Substitutions in a nanobody against an acyl-CoA thioesterase

The surface this nanobody covers is a lysine-rich patch on a YbgC/FadM family acyl-CoA thioesterase from Pseudomonadota. It spans a strand, neighbouring loops and the helix at the end of the chain. Every structure and binding outcome here comes from computation, and none has been measured.

Target: MNTEIKVYYEDTDASERVYYANYLKFLERGRTDYLYNLGFTHKNILAKYKFYFVVKNCKIDYIKPAYFEDTLKITTKIINISKVKILFHQQIKKKEELLVDSEILITPVFFNGKIAKIPNEMLEKFST

Starting nanobody: QVQLVESGGGLVQAGGSLRLSCAASGFTSSDLEFHWYRQAPGKEREWVAAIDAEDGSTHYADSVKGRFTISRDNAKNTVYLQMNSLKPEDTAVYYCNVLEIDDDGDFEDYWGQGTQVTVSA

In silico complex, binder last:
Amino acid sequence: MNTEIKVYYEDTDASERVYYANYLKFLERGRTDYLYNLGFTHKNILAKYKFYFVVKNCKIDYIKPAYFEDTLKITTKIINISKVKILFHQQIKKKEELLVDSEILITPVFFNGKIAKIPNEMLEKFST
Amino acid sequence: QVQLVESGGGLVQAGGSLRLSCAASGFTSSDLEFHWYRQAPGKEREWVAAIDAEDGSTHYADSVKGRFTISRDNAKNTVYLQMNSLKPEDTAVYYCNVLEIDDDGDFEDYWGQGTQVTVSA
Repeated sequence: MNTEIKVYYEDTDASERVYYANYLKFLERGRTDYLYNLGFTHKNILAKYKFYFVVKNCKIDYIKPAYFEDTLKITTKIINISKVKILFHQQIKKKEELLVDSEILITPVFFNGKIAKIPNEMLEKFST
Repeated sequence: QVQLVESGGGLVQAGGSLRLSCAASGFTSSDLEFHWYRQAPGKEREWVAAIDAEDGSTHYADSVKGRFTISRDNAKNTVYLQMNSLKPEDTAVYYCNVLEIDDDGDFEDYWGQGTQVTVSA
């Protein structure tokens, strides 16, 4: 799954480089687009199944910076899936140049903090 | 100690069949989820199939649907992968994965050492 992001002033620091923490926001948009492509929204998941996803773990390598007005491509794919966790491999590129390489682990939770289980009908869609 | 022992790999001609086994032991929970993954040389690890130990539901990657069947023996915590109509593209090291889930929903992954499957043209 690919997501296109344009870097605006709000994403940068005084050097016109993307502030390192904002790459996490770009990666989140990639994961959200992944869900949309499968026919899910965060709202309909919460309404139907009563859980939401939280990030349990991030591993991020910052290889090269992105700059103001760059156009970035976020790639998002699943490399492990289960009823209690999804591991994404996500990359950020400028043209063909790799800028960020990451693995993002998400977990479904109820509002009380307990881990929920992803229903089989969702797992089937994620597995395709 | 938790142990996962894969077996059943080998060399087979295209169109042939193999059955992989994963014997799992040492778990303290009965809420287990079994997976098969594979990794071809120079490629990233790819999910293949899953079976839930509690309700028996199964899921497959598109690349193996209709050719592979995951099943299990609940009494022995042994999981099988029946691989039919094998293609050279199925050549990989196949890994058993077990996800152990406790009463609070916390979980831990366990991985086997892998078994080689080679499908000749």

Numbering runs sequentially along each chain and follows no antibody scheme. Each step makes substitutions in the template, the best design so far, and is compared with it.

Problem. What happens with L99S, in the binder's CDR3?

Solution. The predicted effect is negative. Leu99 rests against the target's Val84, whereas the serine variant has no reliable pose. A small polar side chain probably cannot replace that hydrophobic contact. The template stays.

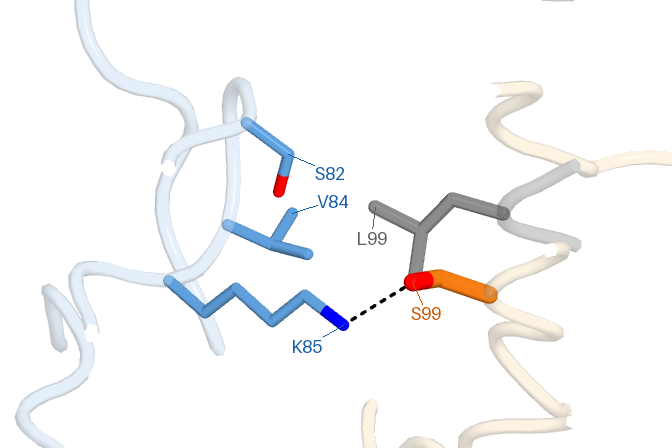
L99S near the target's Ser82, Val84 and Lys85, with the old side chain gray, the new one orange and target residues blue. These views use one predicted model apiece and draw its polar contacts as dashes; a bond that most other predictions lack is treated as absent in the text.

Problem. How does L99H fare at the same position?

Solution. It is predicted to bind more weakly and is dropped. The complex cannot be placed with confidence. Histidine offers more bulk than serine, but its flat, polar ring may be a poor partner for the target's Val84.

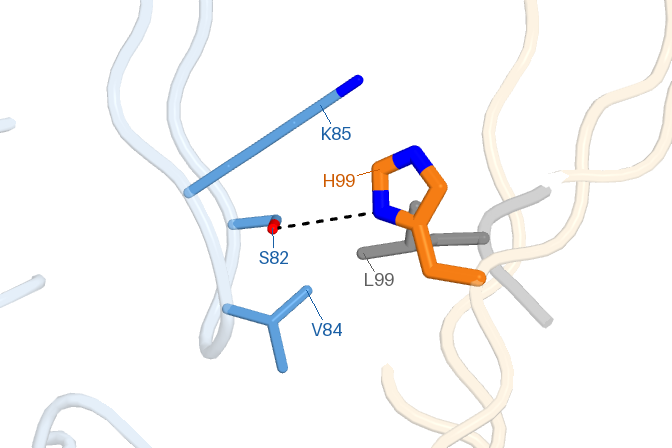
L99H beside the target's Ser82, Val84 and Lys85.

Problem. What comes of combining E33L in CDR1 with G105D and F107S in CDR3?

Solution. The combination is inferior by the score and is discarded. In the template, Glu33 lies against the target's Ser82 and Lys83 and hydrogen-bonds to the Lys83 backbone. Gly105 grazes the target's Ile115, and Phe107 covers its Val84, Lys85, Thr107 and Ile115. No dependable pose emerges, and the blame cannot be assigned to any one substitution.

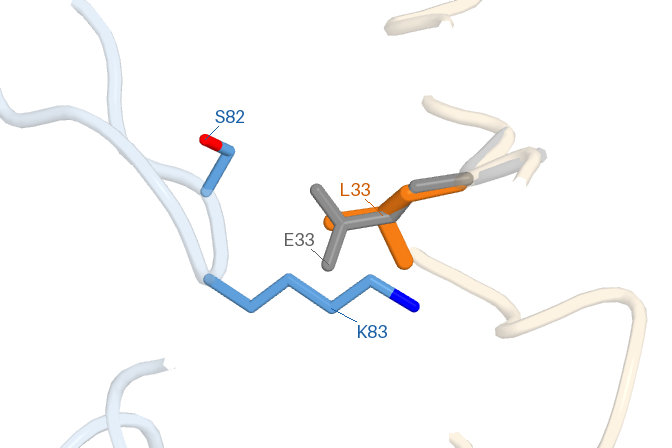
E33L with the target's Ser82 and Lys83, the variant overlaid on the earlier pose.

Problem. What does D109W do in CDR3?

Solution. Its predicted effect is negative, so Asp109 remains. The aspartate forms a salt bridge with the target's Lys85. Tryptophan removes the charge and adds a large ring, and the binder's placement becomes uncertain.

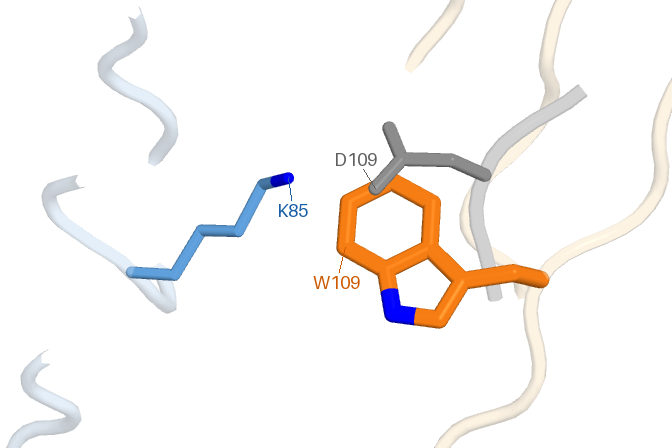
D109W next to the target's Lys85.

Problem. And the smaller ring of D109F?

Solution. This variant is predicted to bind more weakly too, and is set aside. Again the bridge to the target's Lys85 cannot form and no convincing pose appears. The cause could be aromatic bulk, lost charge or both.

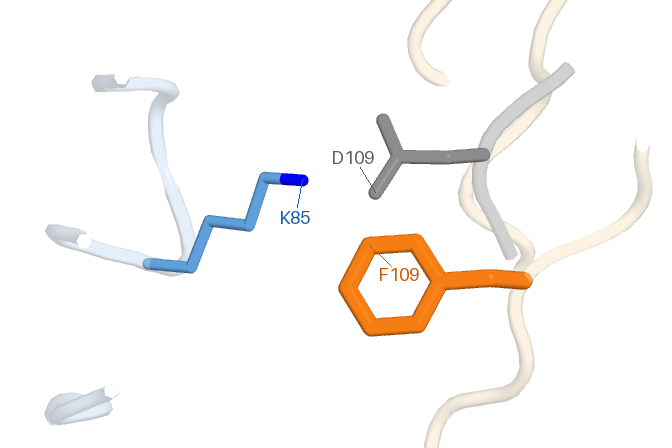
D109F next to the target's Lys85.

Problem. Back at binder position 99, what follows from L99F?

Solution. By the score it is inferior, and the pose is unresolved. Phenylalanine is hydrophobic, so that property alone seems insufficient beside the target's Val84. Taken with serine and histidine, it suggests that leucine's size and branched shape matter. Leu99 stays.

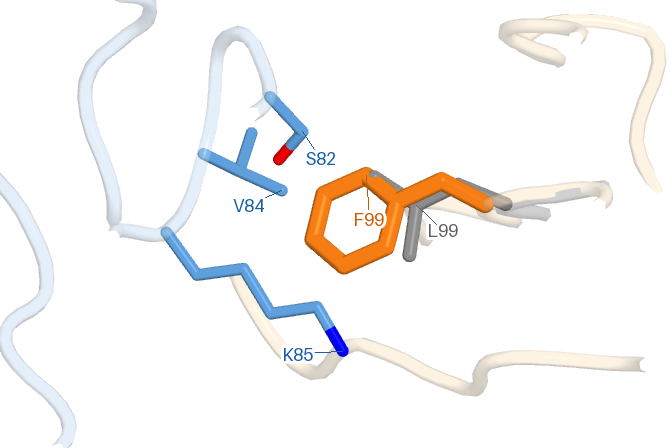
L99F overlaid on the earlier pose, with the target's Ser82, Val84 and Lys85.

Problem. What is the effect of F107L in CDR3?

Solution. The variant is predicted to bind more tightly and becomes the template. Leu107 keeps the target's Val84 and Ile115 while giving up its Lys85 and Thr107, and the pose shifts. In the binder's framework, Tyr37 gains a hydrogen bond to Lys85, Glu44 a salt bridge to Lys59, and Trp47 contact with Asn80. The binder loses the Asp31 bridge to Lys83, Tyr37's packing against Asn80 and the His59 hydrogen bond to Asn120. Leucine may suit the aliphatic patch better, though the gain could belong to the whole rearrangement.

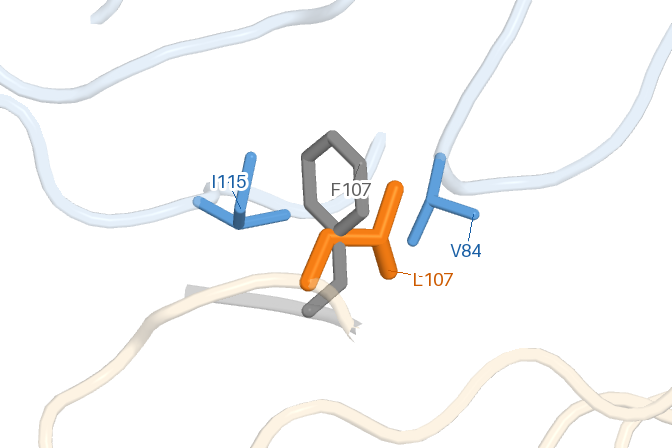
F107L with the target's Val84 and Ile115, the old binder overlaid on the new pose.

Problem. How do D104L, G105E and L107N perform together in CDR3?

Solution. The predicted effect is strongly negative, and the template stands. It has a backbone hydrogen bond from Asp104 to the target's Lys114, a backbone-to-backbone bond from Gly105 to Ile115, and Leu107 against Val84 and Ile115. The variant has no trustworthy pose. Altered loop geometry and lost hydrophobic contact are both plausible, but this step cannot separate them.

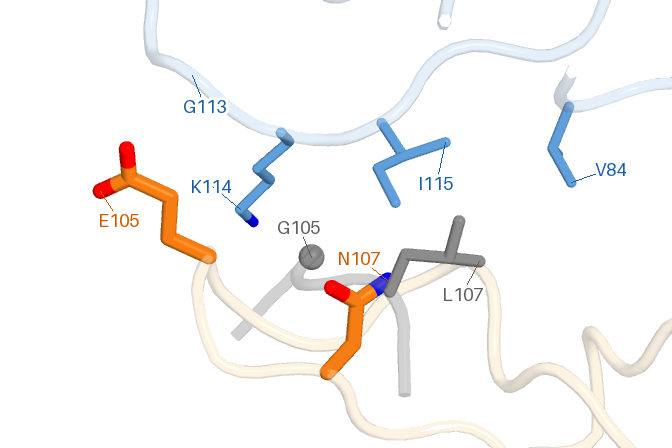
L107N and G105E near the target's Val84, Gly113, Lys114 and Ile115.

Problem. What does D52Y bring to CDR2?

Solution. It is far superior by the score and is carried forward. Asp52 touches the target's Lys83 and forms a salt bridge with it. Tyr52 still lies against Lys83, but also reaches Leu123 and hydrogen-bonds to the Ile81 backbone. The binder's Glu54 now pairs with Lys83, His35 meets Ser82 and Trp47 meets Ile81, while Tyr37 loses its hydrogen bonds to Asn80 and Lys85. The ring probably fills space that aspartate leaves open, with a neighbour supplying the charge.

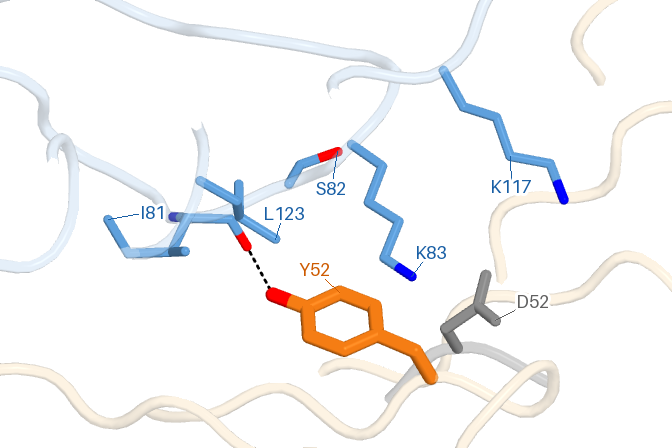
D52Y among the target's Ile81, Ser82, Lys83, Lys117 and Leu123.

Problem. Does D104N, in CDR3, make a difference?

Solution. The predicted effect is neutral, and the template keeps Asp104. Asparagine preserves the backbone hydrogen bond to the target's Lys114, and the binder's Tyr37 regains its bond to Asn80. A backbone contact needs no side-chain charge, which may explain the tolerance.

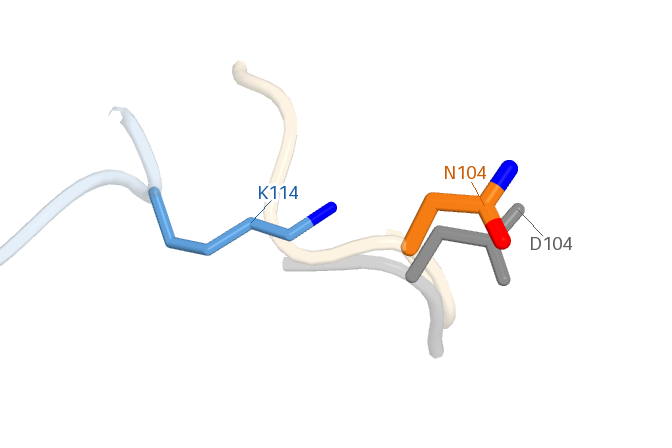
D104N beside the target's Lys114.

Problem. What about G105K, one position along?

Solution. Predicted binding is much weaker, so glycine stays. The backbone bond to the target's Ile115 gives way to a glancing contact. Although the binder's Asp104 gains a salt bridge to Lys114, its Glu33, His35 and Trp47 lose their packing against Lys83, Ser82 and Ile81, respectively. Glycine may permit a backbone shape that lysine resists, and positive charge may be unwelcome near so many target lysines.

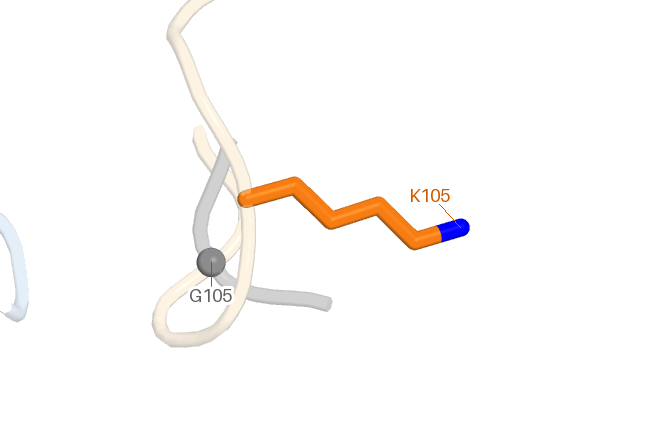
G105K, with the old binder overlaid on the new pose and no target residue near enough to draw.

Problem. How does E33N fare in CDR1?

Solution. It is far inferior by the score and is not kept. Glu33 nestles against the target's Ser82 and Lys83, hydrogen-bonding to the serine and to the lysine's backbone. With asparagine, no pose is credible. Being shorter and uncharged, it probably cannot reproduce those bonds.

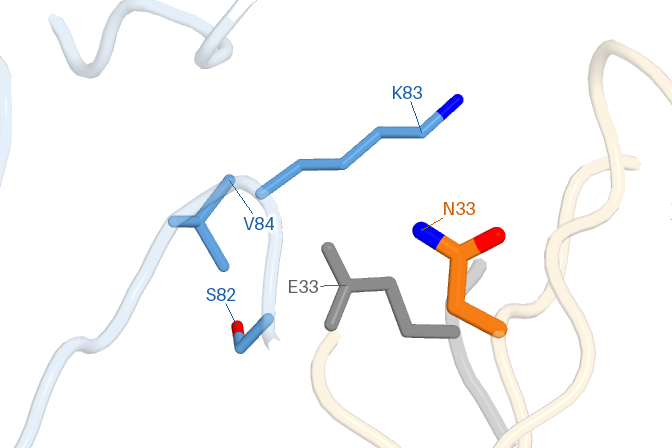
E33N overlaid on the earlier pose, with the target's Ser82, Lys83 and Val84.

Problem. What results from Y52W and H59F in CDR2, together with D109Q in CDR3?

Solution. The predicted effect is positive, and this becomes the template. Trp52 keeps the target's Lys83 and Leu123, adds Ser82, and trades the Ile81 backbone bond for a hydrogen bond to Asn120. Phe59 retains histidine's contact with Ile81 and Leu123, and leans on Glu124 in place of hydrogen-bonding to it. Gln109 only brushes Lys85, so that salt bridge is dispensable in this setting.

Elsewhere, the binder's Asp31 bridges to Lys83, Tyr37 bonds to Asn80 and Ser57 bonds to Asn120. Its His35 leaves Ser82, and the bridges from Glu54 to Lys117 and Asp55 to Lys83 disappear. Fuller hydrophobic coverage may explain the gain, but no single substitution can take the credit.

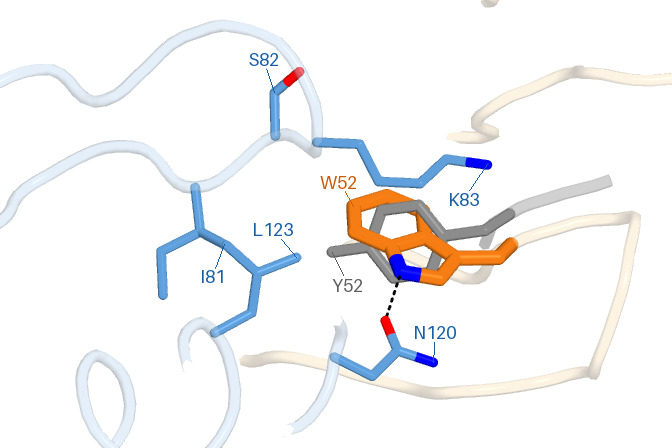
Y52W among the target's Ile81, Ser82, Lys83, Asn120 and Leu123.

Problem. What does I101T do in CDR3?

Solution. The variant is predicted to bind much more weakly, and isoleucine remains. Ile101 presses against the target's Val84 and Lys117, whereas threonine scarcely reaches Val84. Both side chains are branched, so the loss likely reflects threonine's shorter reach and polar hydroxyl.

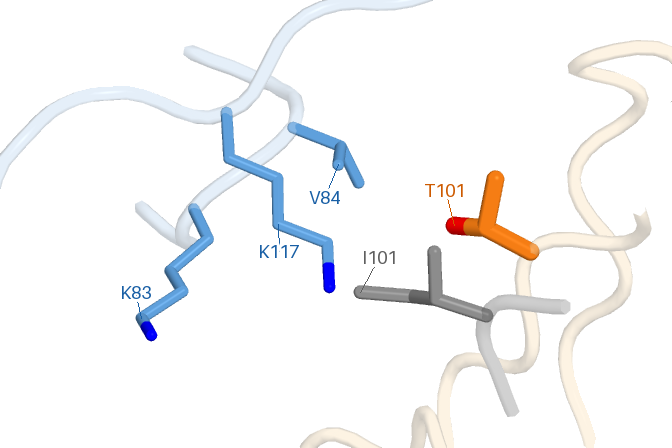
I101T with the target's Lys83, Val84 and Lys117.

Problem. How does L107V compare in CDR3?

Solution. It is about level by the score, so the template keeps leucine. Valine holds on to the target's Val84 but loses Ile115, which suggests that Val84 is the more important partner here.

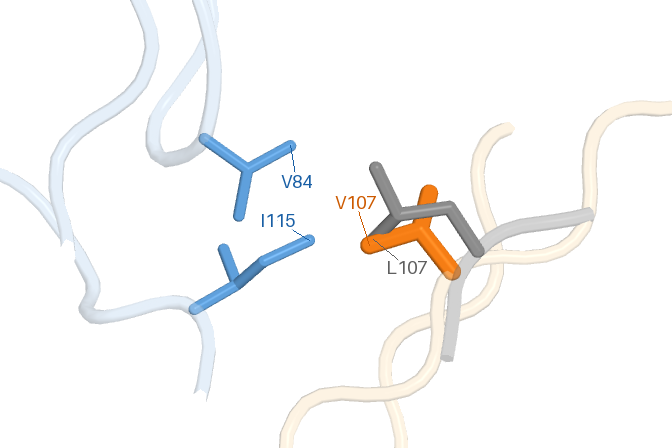
L107V with the target's Val84 and Ile115.

The best design overall carries F107L, D52W (by way of tyrosine), H59F and D109Q. It is far superior to the start by the score, and its interface is predicted with confidence.

Final nanobody: QVQLVESGGGLVQAGGSLRLSCAASGFTSSDLEFHWYRQAPGKEREWVAAIWAEDGSTFYADSVKGRFTISRDNAKNTVYLQMNSLKPEDTAVYYCNVLEIDDDGDLEQYWGQGTQVTVSA

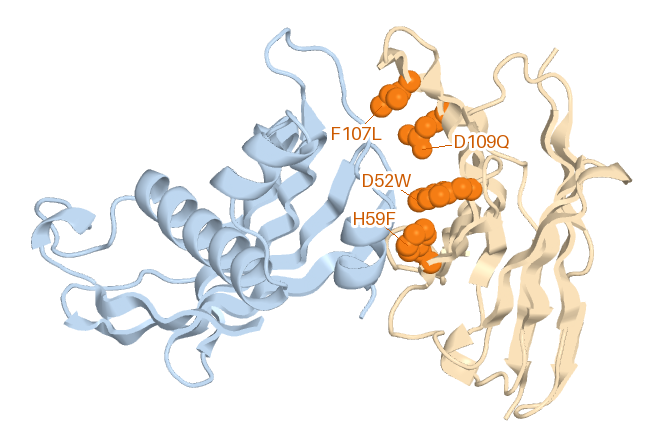
The final complex, with the target pale blue, the binder pale orange and side chains that differ from the start as orange spheres.

What does this target want from a binder? Around its Val84, the predictions favor aliphatic side chains: isoleucine at binder position 101 and leucine or valine at 107. They also favor Leu99 over every replacement tried, although it is not among the final contacts. Toward the target's Ile81, Lys83 and Leu123, they favor an aromatic residue at binder position 52, with tryptophan there and Phe59 supported only as part of a combination.

The favored design keeps Glu33 for hydrogen bonds at the target's Ser82 and Lys83, and Gly105 in the CDR3 loop. Its Asp31, Glu44 and Glu54 pair with target lysines, though these positions are untested, and the charge on Asp104 appears optional. The predictions argue against polar replacements at binder positions 99 and 101, asparagine at 33, lysine at 105, and aromatic rings at 99 or 109.